Q: The target is CheW from Hippea, and the binder is a nanobody, each numbered sequentially along its chain.

Target: MTAQNVDLFDKSLALNEDLEEEIAKKSQKSNAIIMKDEYEQVVGFILNQELFGVDILDVEEIIKPVDYTFVPNTKPFVLGVINLRGKIIPIVDLRVKFSFKIKPISADTRIIIISHEEYNVGFVVDKIEKVYYIEKKNIEPTPPNIPPSIEKYVKGVGKMPKNIITLLNIEELLHEGGSLYSKSLSKPAEVENG

Starting nanobody: QVQLAESGGGLVQPGGSLRLSCSASGGSLSLAIMGWYRQAPGKQRELVASIVMVLDGDTNYADSVKGRFTISRDNVEKRVYLEMNNLKPEDTAVYYCNARRSSTEYWGQGTQVTVSS

Backbone model:
């Protein structure tokens, strides 16, 4: 058995027939045609040591943490805003929103920029994993033991051979978190300053 | 509105090479998945290659082109490329750029690739 992962990056070797053949064999799994009617493609990420996923079609980009500008009178899970190429994007800490333990920024910390319809938001996550391909038949309804703090944001659970991934409902996340401001008696906008 | 523009098609001899380019313009949304489809006369449009526009850029290829075609991306310029090597007469088709974001799918006008002696 050959050590395929190391030799594929050796640029000092002229690509010869044997090396090209090994690269083609290693890429066969990744070169498979993905049947869009049978699979969900999700970006997997870690929060509180658990694997979550969001639909790749809603992910605009993934960036390293940057300094954000604090905005007063926002909900506790709103860390602030950033200016990303002229667009003001609120940054939400999903660990706070889901009532998980907050960990310090680390080398693995990332911000997932979500774009869905007219809304943009950045979610702070502990670590980005990879794109997962999940057969739709292996997506099951939200199990009853899901913590109440996240239950309404879960659209299902994907079962994979070695992993279980909790799939998030972006529309619910955006609608519920669409109000970035703390409620004061829950009715300031309805009263219109009166 | 997002618009896709293909270039790089043409006439080439069997065994030759071509490089297709697709640029995205218009609209404020980034694209999540981009790729190439092709349609030969009298046949249905088929996927040739696709690439994820985030993370490591996972790629997928039709079996008929694997090892001969390579898709790549430039996220800064919002472009994708299809390097086509060892071209065969059966690769003759109109090649269309495709892009997806949320529930929306975008198509280019297509560029003709003809492999003929």
């Amino acid at each position: 058995m050959t050590a395929q992962n190391v030799d594929l990056f050796d640029k000092s070797l002229a690509l010869n027939e044997d090396l090209e053949e090994e690269i083609a064999k290693k890429s066969q799994k990744s070169n498979a045609i993905i049947m869009k009617d049978e699979y969900e493609q999700v970006v997997g990420f870690i929060l509180n040591q658990e694997l979550f996923g969001v639909d790749i079609l809603d992910v605009e980009e993934i960036i390293k943490p940057v300094d954000y500008t604090f905005v007063p009178n926002t909900k506790p899970f709103v860390l602030g805003v950033i200016n990303l190429r002229g667009k003001i994007i609120p940054i939400v800490d999903l660990r706070v929103k889901f009532s998980f333990k907050i960990k310090p920024i680390s080398a693995d910390t990332r911000i997932i920029i979500i774009s869905h319809e007219e809304y943009n938001v950045g979610f702070v996550v502990d670590k980005i994993e990879k794109v997962y391909y999940i057969e739709k038949k292996n997506i099951e309804p939200t199990p009853p033991n899901i913590p109440p703090s996240i239950e309404k944001y879960v659209k299902g659970v994907g079962k994979m051979p070695k992993n279980i991934i909790t799939l998030l409902n972006i529309e619910e996340l955006l609608h519920e978190g669409g109000s970035l401001y703390s409620k004061s008696l829950s009715k300031p906008a309805e009263v219109e300053n009166g | 509105q997002v618009q896709l523009a293909e270039s790089g098609g043409g006439l080439v001899q069997p065994g030759g090479s071509l490089r297709l380019s697709c640029s995205a313009s218009g609209g404020s949304l980034s694209l999540a998945i981009m790729g190439w489809y092709r349609q030969a006369p009298g046949k249905q449009r088929e996927l040739v290659a696709s690439i994820v526009m985030v993370l490591d850029g996972d790629t997928n290829y039709a079996d008929s082109v694997k090892g001969r075609f390579t898709i790549s991306r430039d996220n800064v310029e919002k472009r994708v490329y299809l390097e086509m090597n060892n071209l065969k007469p059966e690769d003759t088709a109109v090649y269309y750029c495709n892009a997806r974001r949320s529930s929306t799918e975008y198509w280019g006008q297509g560029t003709q690739v003809t492999v003929s002696s």

A: All structures and binding outcomes here are computed by a model, not measured.

Q: What happens with Thr59 to Gln in the nanobody's CDR2, together with Arg100 to Phe in CDR3?

A: Thr59 has no steady contact with the target, while Arg100 rests against target Leu57. This mutant ranks far worse than the starting design, which is kept. No reliable bound arrangement emerges, and the effects of the two mutations cannot be separated.

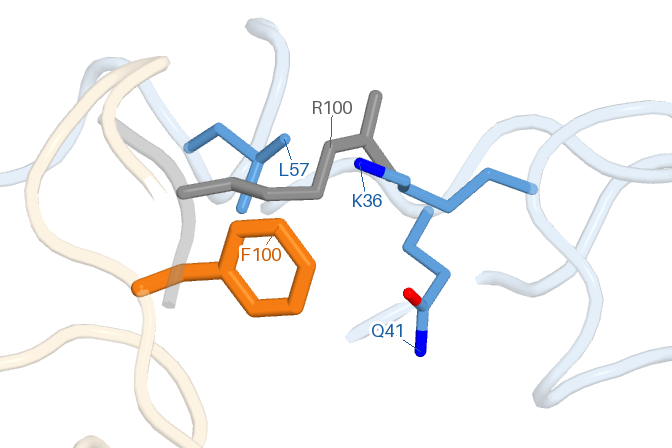
Arg100 to Phe near target Lys36, Gln41 and Leu57, with the old side chain gray, the new one orange and target residues blue. Here and below, any dashes link polar atoms that lie close in one sampled model; a bond that most other predictions lack is treated as absent in the text.

Q: What about Arg100 to Ser with Arg101 to Tyr?

A: Arg100 lies against target Leu57, and Arg101 hydrogen-bonds to the target backbone at Leu57, Asp58 and Val59. Predicted binding is far weaker, so the starting design stays. The nanobody cannot be placed with confidence, possibly because it needs one or both arginines.

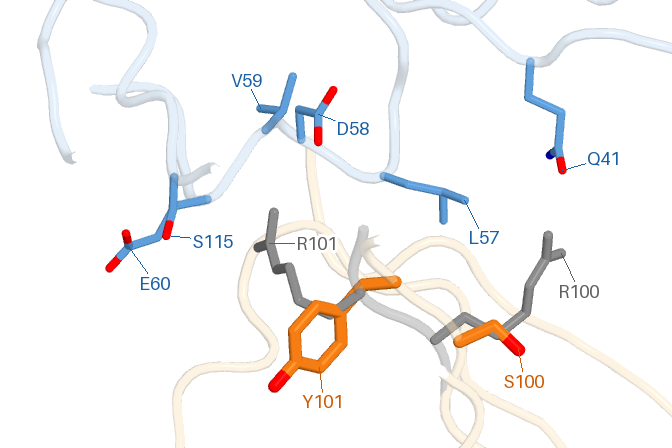
Arg100 to Ser and Arg101 to Tyr, laid onto the earlier pose near target Leu57, Asp58 and Val59.

Q: And Ala32 to Pro, in CDR1?

A: Ala32 touches target Leu57. The mutant is expected to be a stronger binder and becomes the best design so far. In a shifted pose, Pro32 meets both Ile56 and Leu57 of the target, and binder Ser30 gains hydrogen bonds to target Glu60. The compact ring probably suits this hydrophobic patch and may steady the loop.

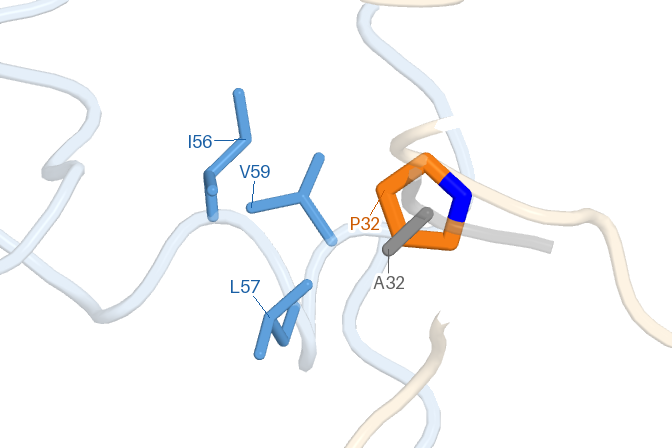
Ala32 to Pro beside target Ile56, Leu57 and Val59.

Q: With Pro32 in place, what does Arg100 to Leu do?

A: Arg100 still leans on target Leu57. Replacing it is predicted to be very damaging and leaves the pose uncertain. Since Phe and Ser also appear in much poorer mutants, arginine's reach or charge may matter beyond simple hydrophobic contact.

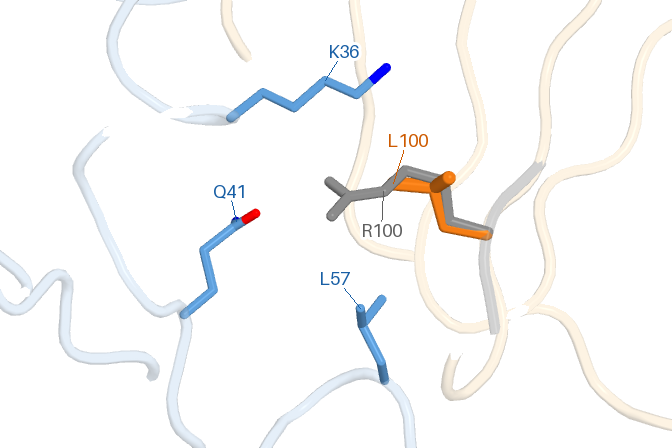
Arg100 to Leu, overlaid on the earlier pose with target Lys36, Gln41 and Leu57.

Q: How does Arg101 to Leu fare?

A: In the current pose, Arg101 only grazes target Leu57 and Ser115. The mutant is far inferior by the score and has no dependable placement. Such light contacts do not explain so large a loss.

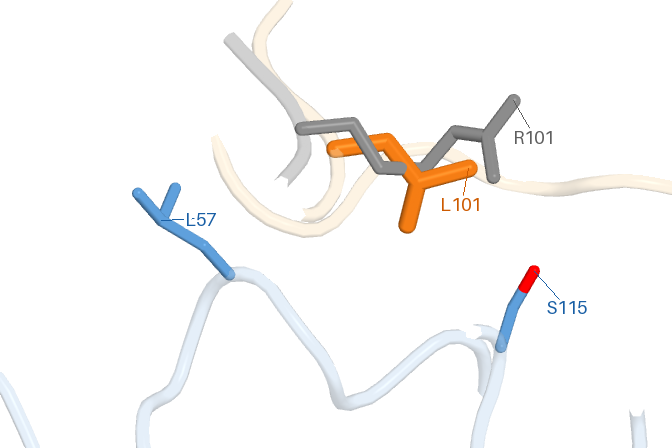
Arg101 to Leu near target Leu57 and Ser115.

Q: What about Pro32 to Leu?

A: Pro32 sits against target Ile56 and Leu57. With Leu, predicted binding is much weaker, and no clear pose is found. The larger side chain may crowd the patch, or the loop may need proline's rigidity.

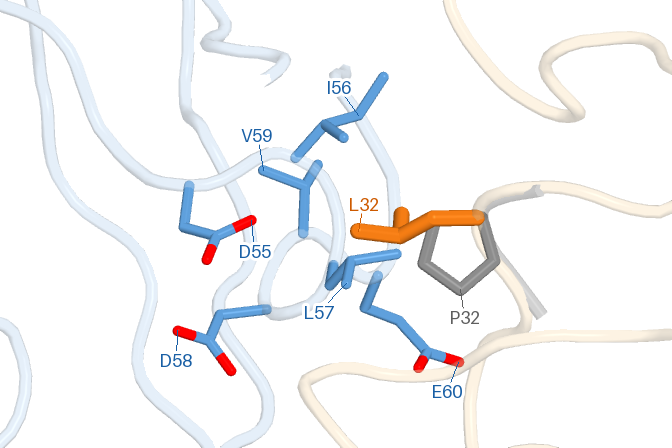
Pro32 to Leu, laid onto the earlier pose beside target Ile56, Leu57 and their neighbors.

Q: What comes of Ser30 to Gln?

A: Ser30 nestles against target Glu60, with hydrogen bonds involving the backbone and side chain of each. The mutant ranks worse. Gln30 still touches Glu60 but loses those bonds, although binder Ser102 gains one to target His116. Glutamine is probably too long for this close pairing.

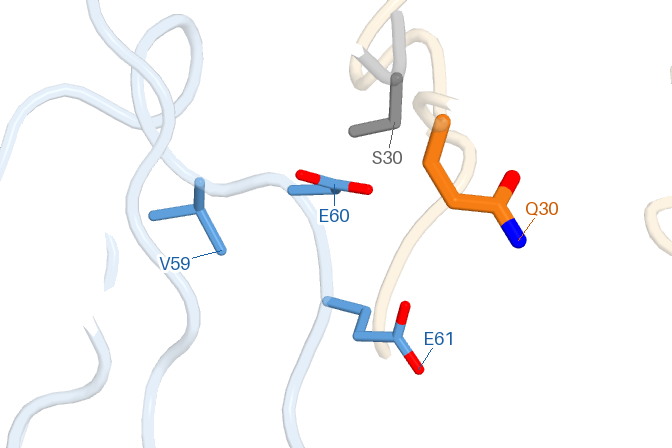
Ser30 to Gln with target Val59, Glu60 and Glu61.

Q: And Pro32 to Ile?

A: This again replaces the ring that meets target Ile56 and Leu57. The mutant is expected to be a far weaker binder, and its placement is unreliable. Together with Leu, it suggests that position 32 needs compactness or proline's backbone shape more than hydrophobic bulk.

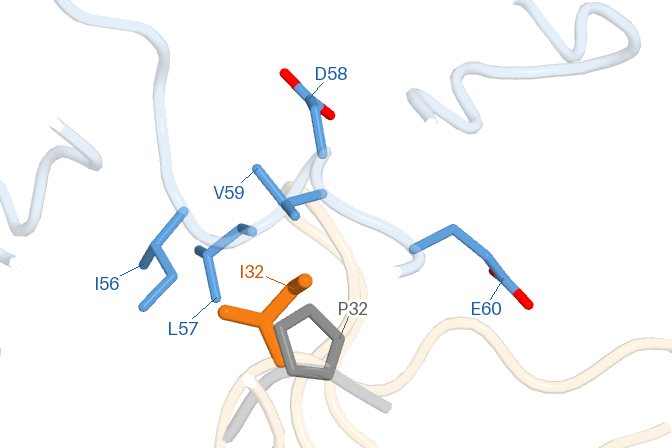
Pro32 to Ile, overlaid on the earlier pose near target Ile56, Leu57 and Val59.

Q: What does Leu29 to Phe do in CDR1?

A: Leu29 lies against target Glu60 and Ser115. The mutation is predicted to be advantageous, so Phe29 joins Pro32 in the best design so far. The pose shifts, and the ring only brushes target Glu60 and Lys87, so its contacts leave the gain unexplained.

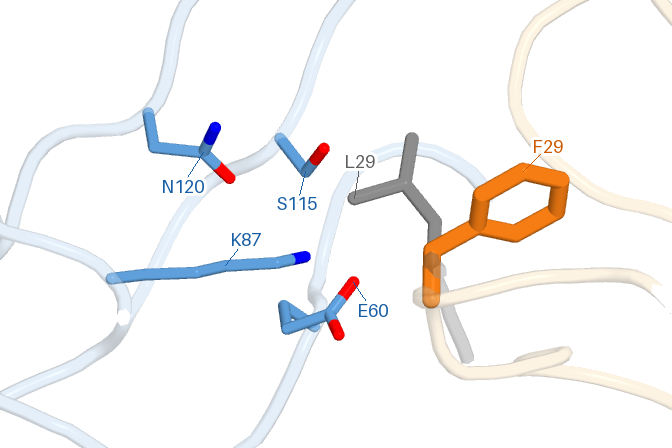
Leu29 to Phe among target Glu60, Lys87, Ser115 and Asn120.

Q: How about Leu55 to Phe in CDR2?

A: Leu55 contacts a hydrophobic cluster of target Val43, Ile62 and Ile128. The mutant is inferior by the score. Phe55 keeps Ile62 and Ile128 but trades Val43 for target Lys130 and Val131 as the nanobody moves. A flat ring may fit this cluster less well than leucine's branched tip.

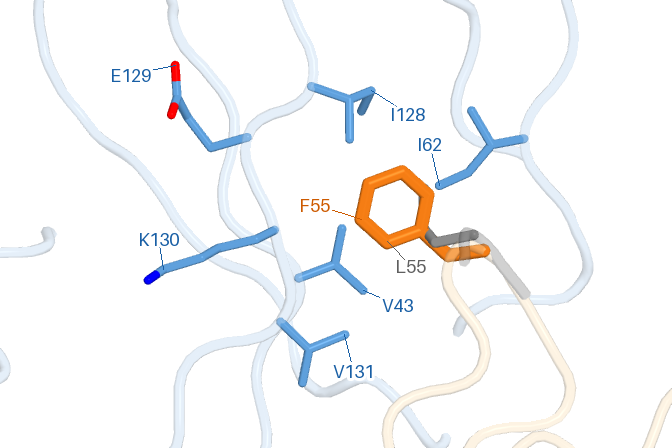
Leu55 to Phe with target Val43, Ile62, Ile128, Lys130 and Val131.

Q: What happens with Arg101 to Gln?

A: Arg101 now hydrogen-bonds to target Ser115. Predicted binding becomes far weaker. Gln101 hardly reaches target Leu57 and Ser115, and the altered pose breaks hydrogen bonds from binder Ser28 to target Lys87 and from binder Ser30 to target Glu60. Binder Tyr37 and Asn60 pick up target Lys36 and Ile33, respectively, apparently without compensating. Arginine may help hold the whole nanobody in position.

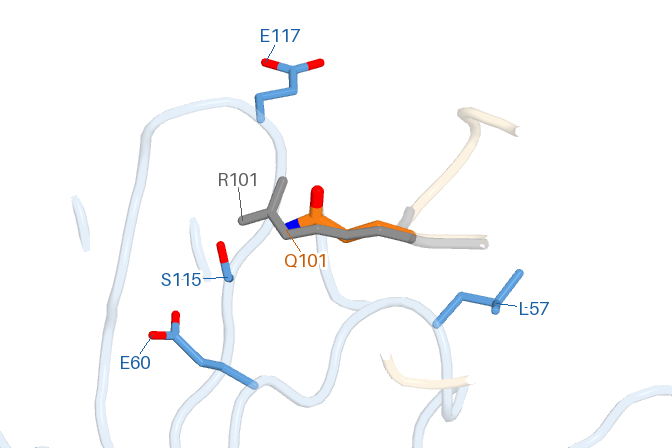
Arg101 to Gln near target Leu57, Glu60, Ser115 and Glu117.

Q: And Ser28 to Asn together with Val54 to Tyr?

A: The backbone of Ser28 hydrogen-bonds to target Lys87, and Val54 touches target Ile56. The pair ranks worse. Asn28 keeps the backbone bond, while Tyr54 lies on target Val59 and Glu60 and hydrogen-bonds to their backbone. The pose shifts, and binder Leu55 loses target Val43. Leaving Ile56 may be costly, but neither mutation is tested alone.

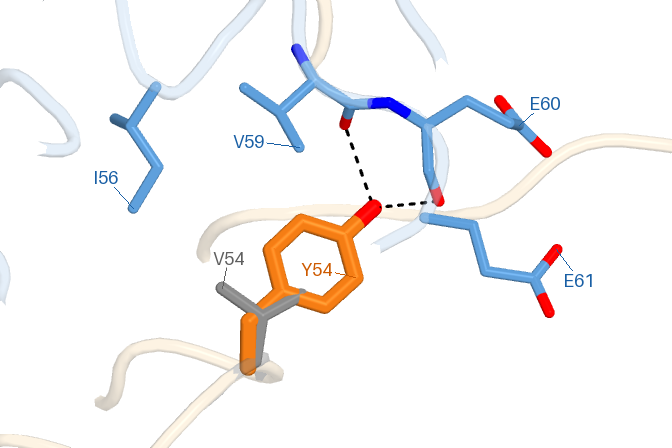
Val54 to Tyr near target Ile56, Val59 and Glu60, with the old binder laid onto the new pose.

Q: What about Ser102 to Thr in CDR3?

A: Ser102 shares a backbone-to-backbone hydrogen bond with target Leu57. The mutation is predicted to be highly damaging. Thr102 retains that bond and adds another to the Leu57 backbone, so the contacts do not account for the loss, though the pose does shift.

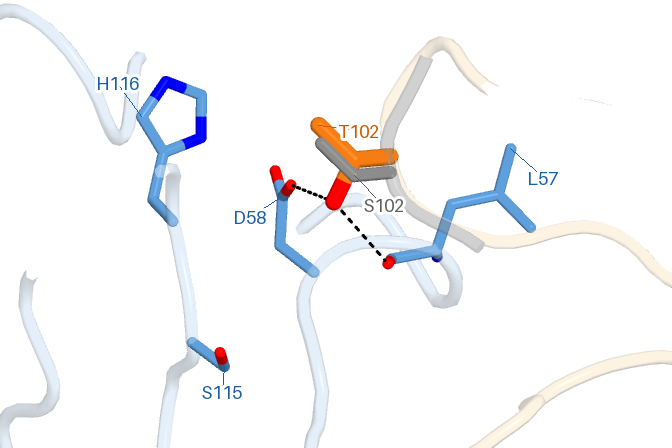
Ser102 to Thr near target Leu57, Asp58 and His116, with the old binder overlaid on the new pose.

Q: How does Ser30 to Phe turn out?

A: Ser30 is hydrogen-bonded closely to target Glu60. This mutant ranks far worse, with no trustworthy pose. As with Gln, the likely problem is replacing a small hydroxyl side chain with something much larger.

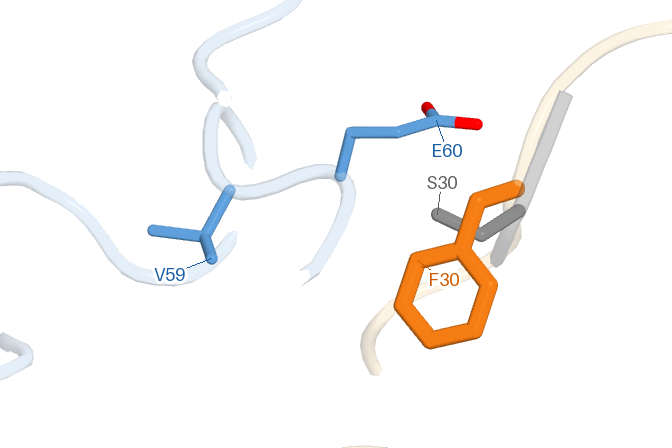
Ser30 to Phe, laid onto the earlier pose beside target Val59 and Glu60.

Q: And Ser28 to Thr?

A: Ser28 bonds to target Lys87 through its backbone. The mutation is predicted to be tolerated, ranking about the same, and is not carried forward. Thr28 keeps the bond despite a pose shift, plausibly because a backbone contact depends little on the side chain.

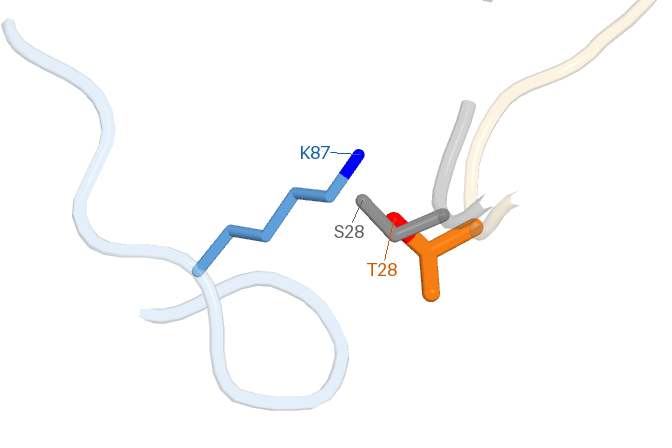
Ser28 to Thr beside target Lys87.

Q: What does Asp58 to Val do in the nanobody's CDR2?

A: Binder Asp58 makes only glancing contact with target Val131 and Tyr133. The mutant is expected to be a much weaker binder. Val58 settles against Tyr133 in a changed pose, which does not explain the drop. The aspartate might instead support the loop's shape.

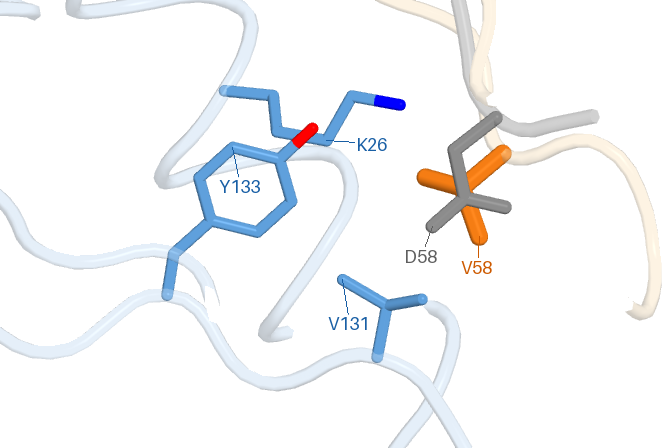
Binder Asp58 to Val near target Lys26, Val131 and Tyr133.

Q: What about Ser28 to Asp with Val54 to Leu?

A: Ser28 has its backbone bond to target Lys87, and Val54 rests on target Ile56. This mutant is superior by the score and becomes the best design so far. Asp28 keeps the bond, lies against Lys87 and forms a salt bridge with it. Leu54 spans target Ile56 and Val59, although binder Leu55 loses target Val43 as the pose shifts. Charge pairing and wider hydrophobic contact could each help, but their contributions cannot be separated.

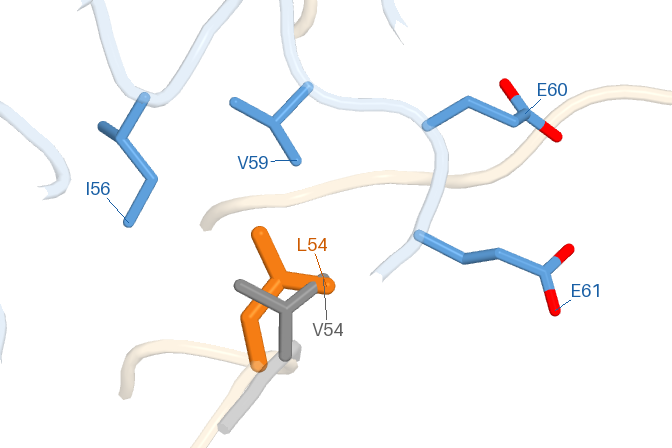
Val54 to Leu with target Ile56, Val59, Glu60 and Glu61.

Q: And Leu55 to Arg?

A: Leu55 now touches target Ile62, Ile128 and Lys130. Predicted binding is far weaker. Arg55 retains only Ile62, and the shifted nanobody loses the salt bridge from its Asp28 to target Lys87, though its Ser102 gains a hydrogen bond to target Asp58. A positive charge probably sits poorly on a hydrophobic patch bordered by lysine.

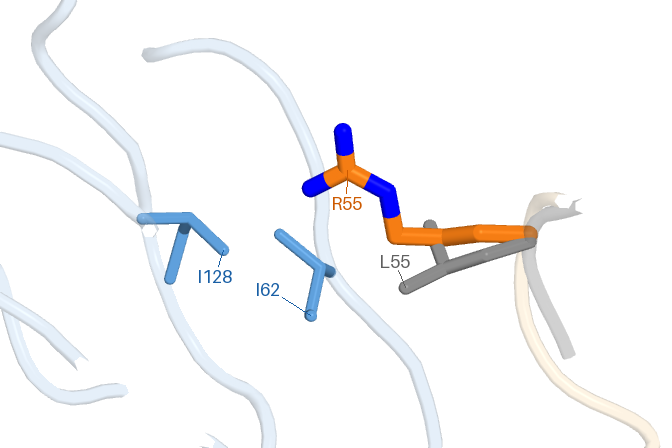
Leu55 to Arg near target Ile62 and Ile128, with the old binder laid onto the new pose.

Q: Which design is best overall?

A: It carries Ser28 to Asp, Leu29 to Phe, Ala32 to Pro and Val54 to Leu. It ranks far better than the start, and its interface is predicted with confidence.

Final nanobody: QVQLAESGGGLVQPGGSLRLSCSASGGDFSLPIMGWYRQAPGKQRELVASIVMLLDGDTNYADSVKGRFTISRDNVEKRVYLEMNNLKPEDTAVYYCNARRSSTEYWGQGTQVTVSS

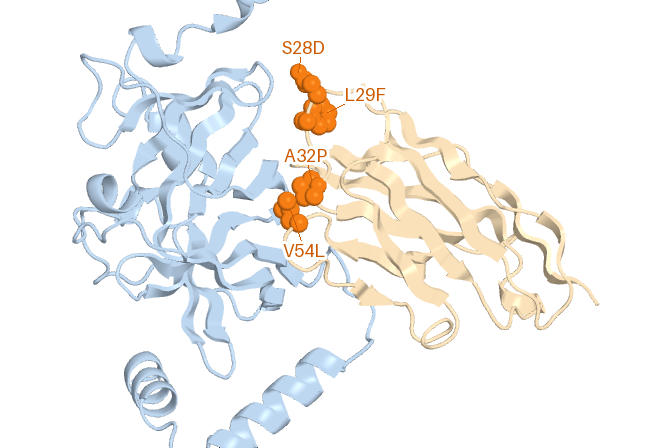
The final complex, with the target pale blue, the binder pale orange and side chains that differ from the start as orange spheres.

Q: What does this target want from a binder?

A: The predictions favor well-fitted hydrophobic side chains around target Ile56, Leu57 and Val59, supplied by binder Pro32, Ile33, Val52 and Leu54, with Leu55 on target Ile62 and Ile128. They also favor a small Ser30 hydrogen-bonding to target Glu60, and Phe29 for unclear reasons. Binder Asp28 pairs with target Lys87, though its benefit is seen only alongside Leu54.

In CDR3, they favor keeping Arg100 against target Lys36 and Leu57, Arg101 bonding to target Glu60 and Ser115, and Ser102 pairing with the backbone of target Leu57. Binder Glu105 adds a salt bridge to target Lys36, and framework Leu47 and Lys66 meet target Ile33 and Asn31, but these positions are untested.

The predictions argue against larger side chains at binder positions 30 and 32, an aromatic or positive residue at 55, and replacing either CDR3 arginine. They also disfavor Val58 and Thr102, where added contacts come with much weaker predicted binding.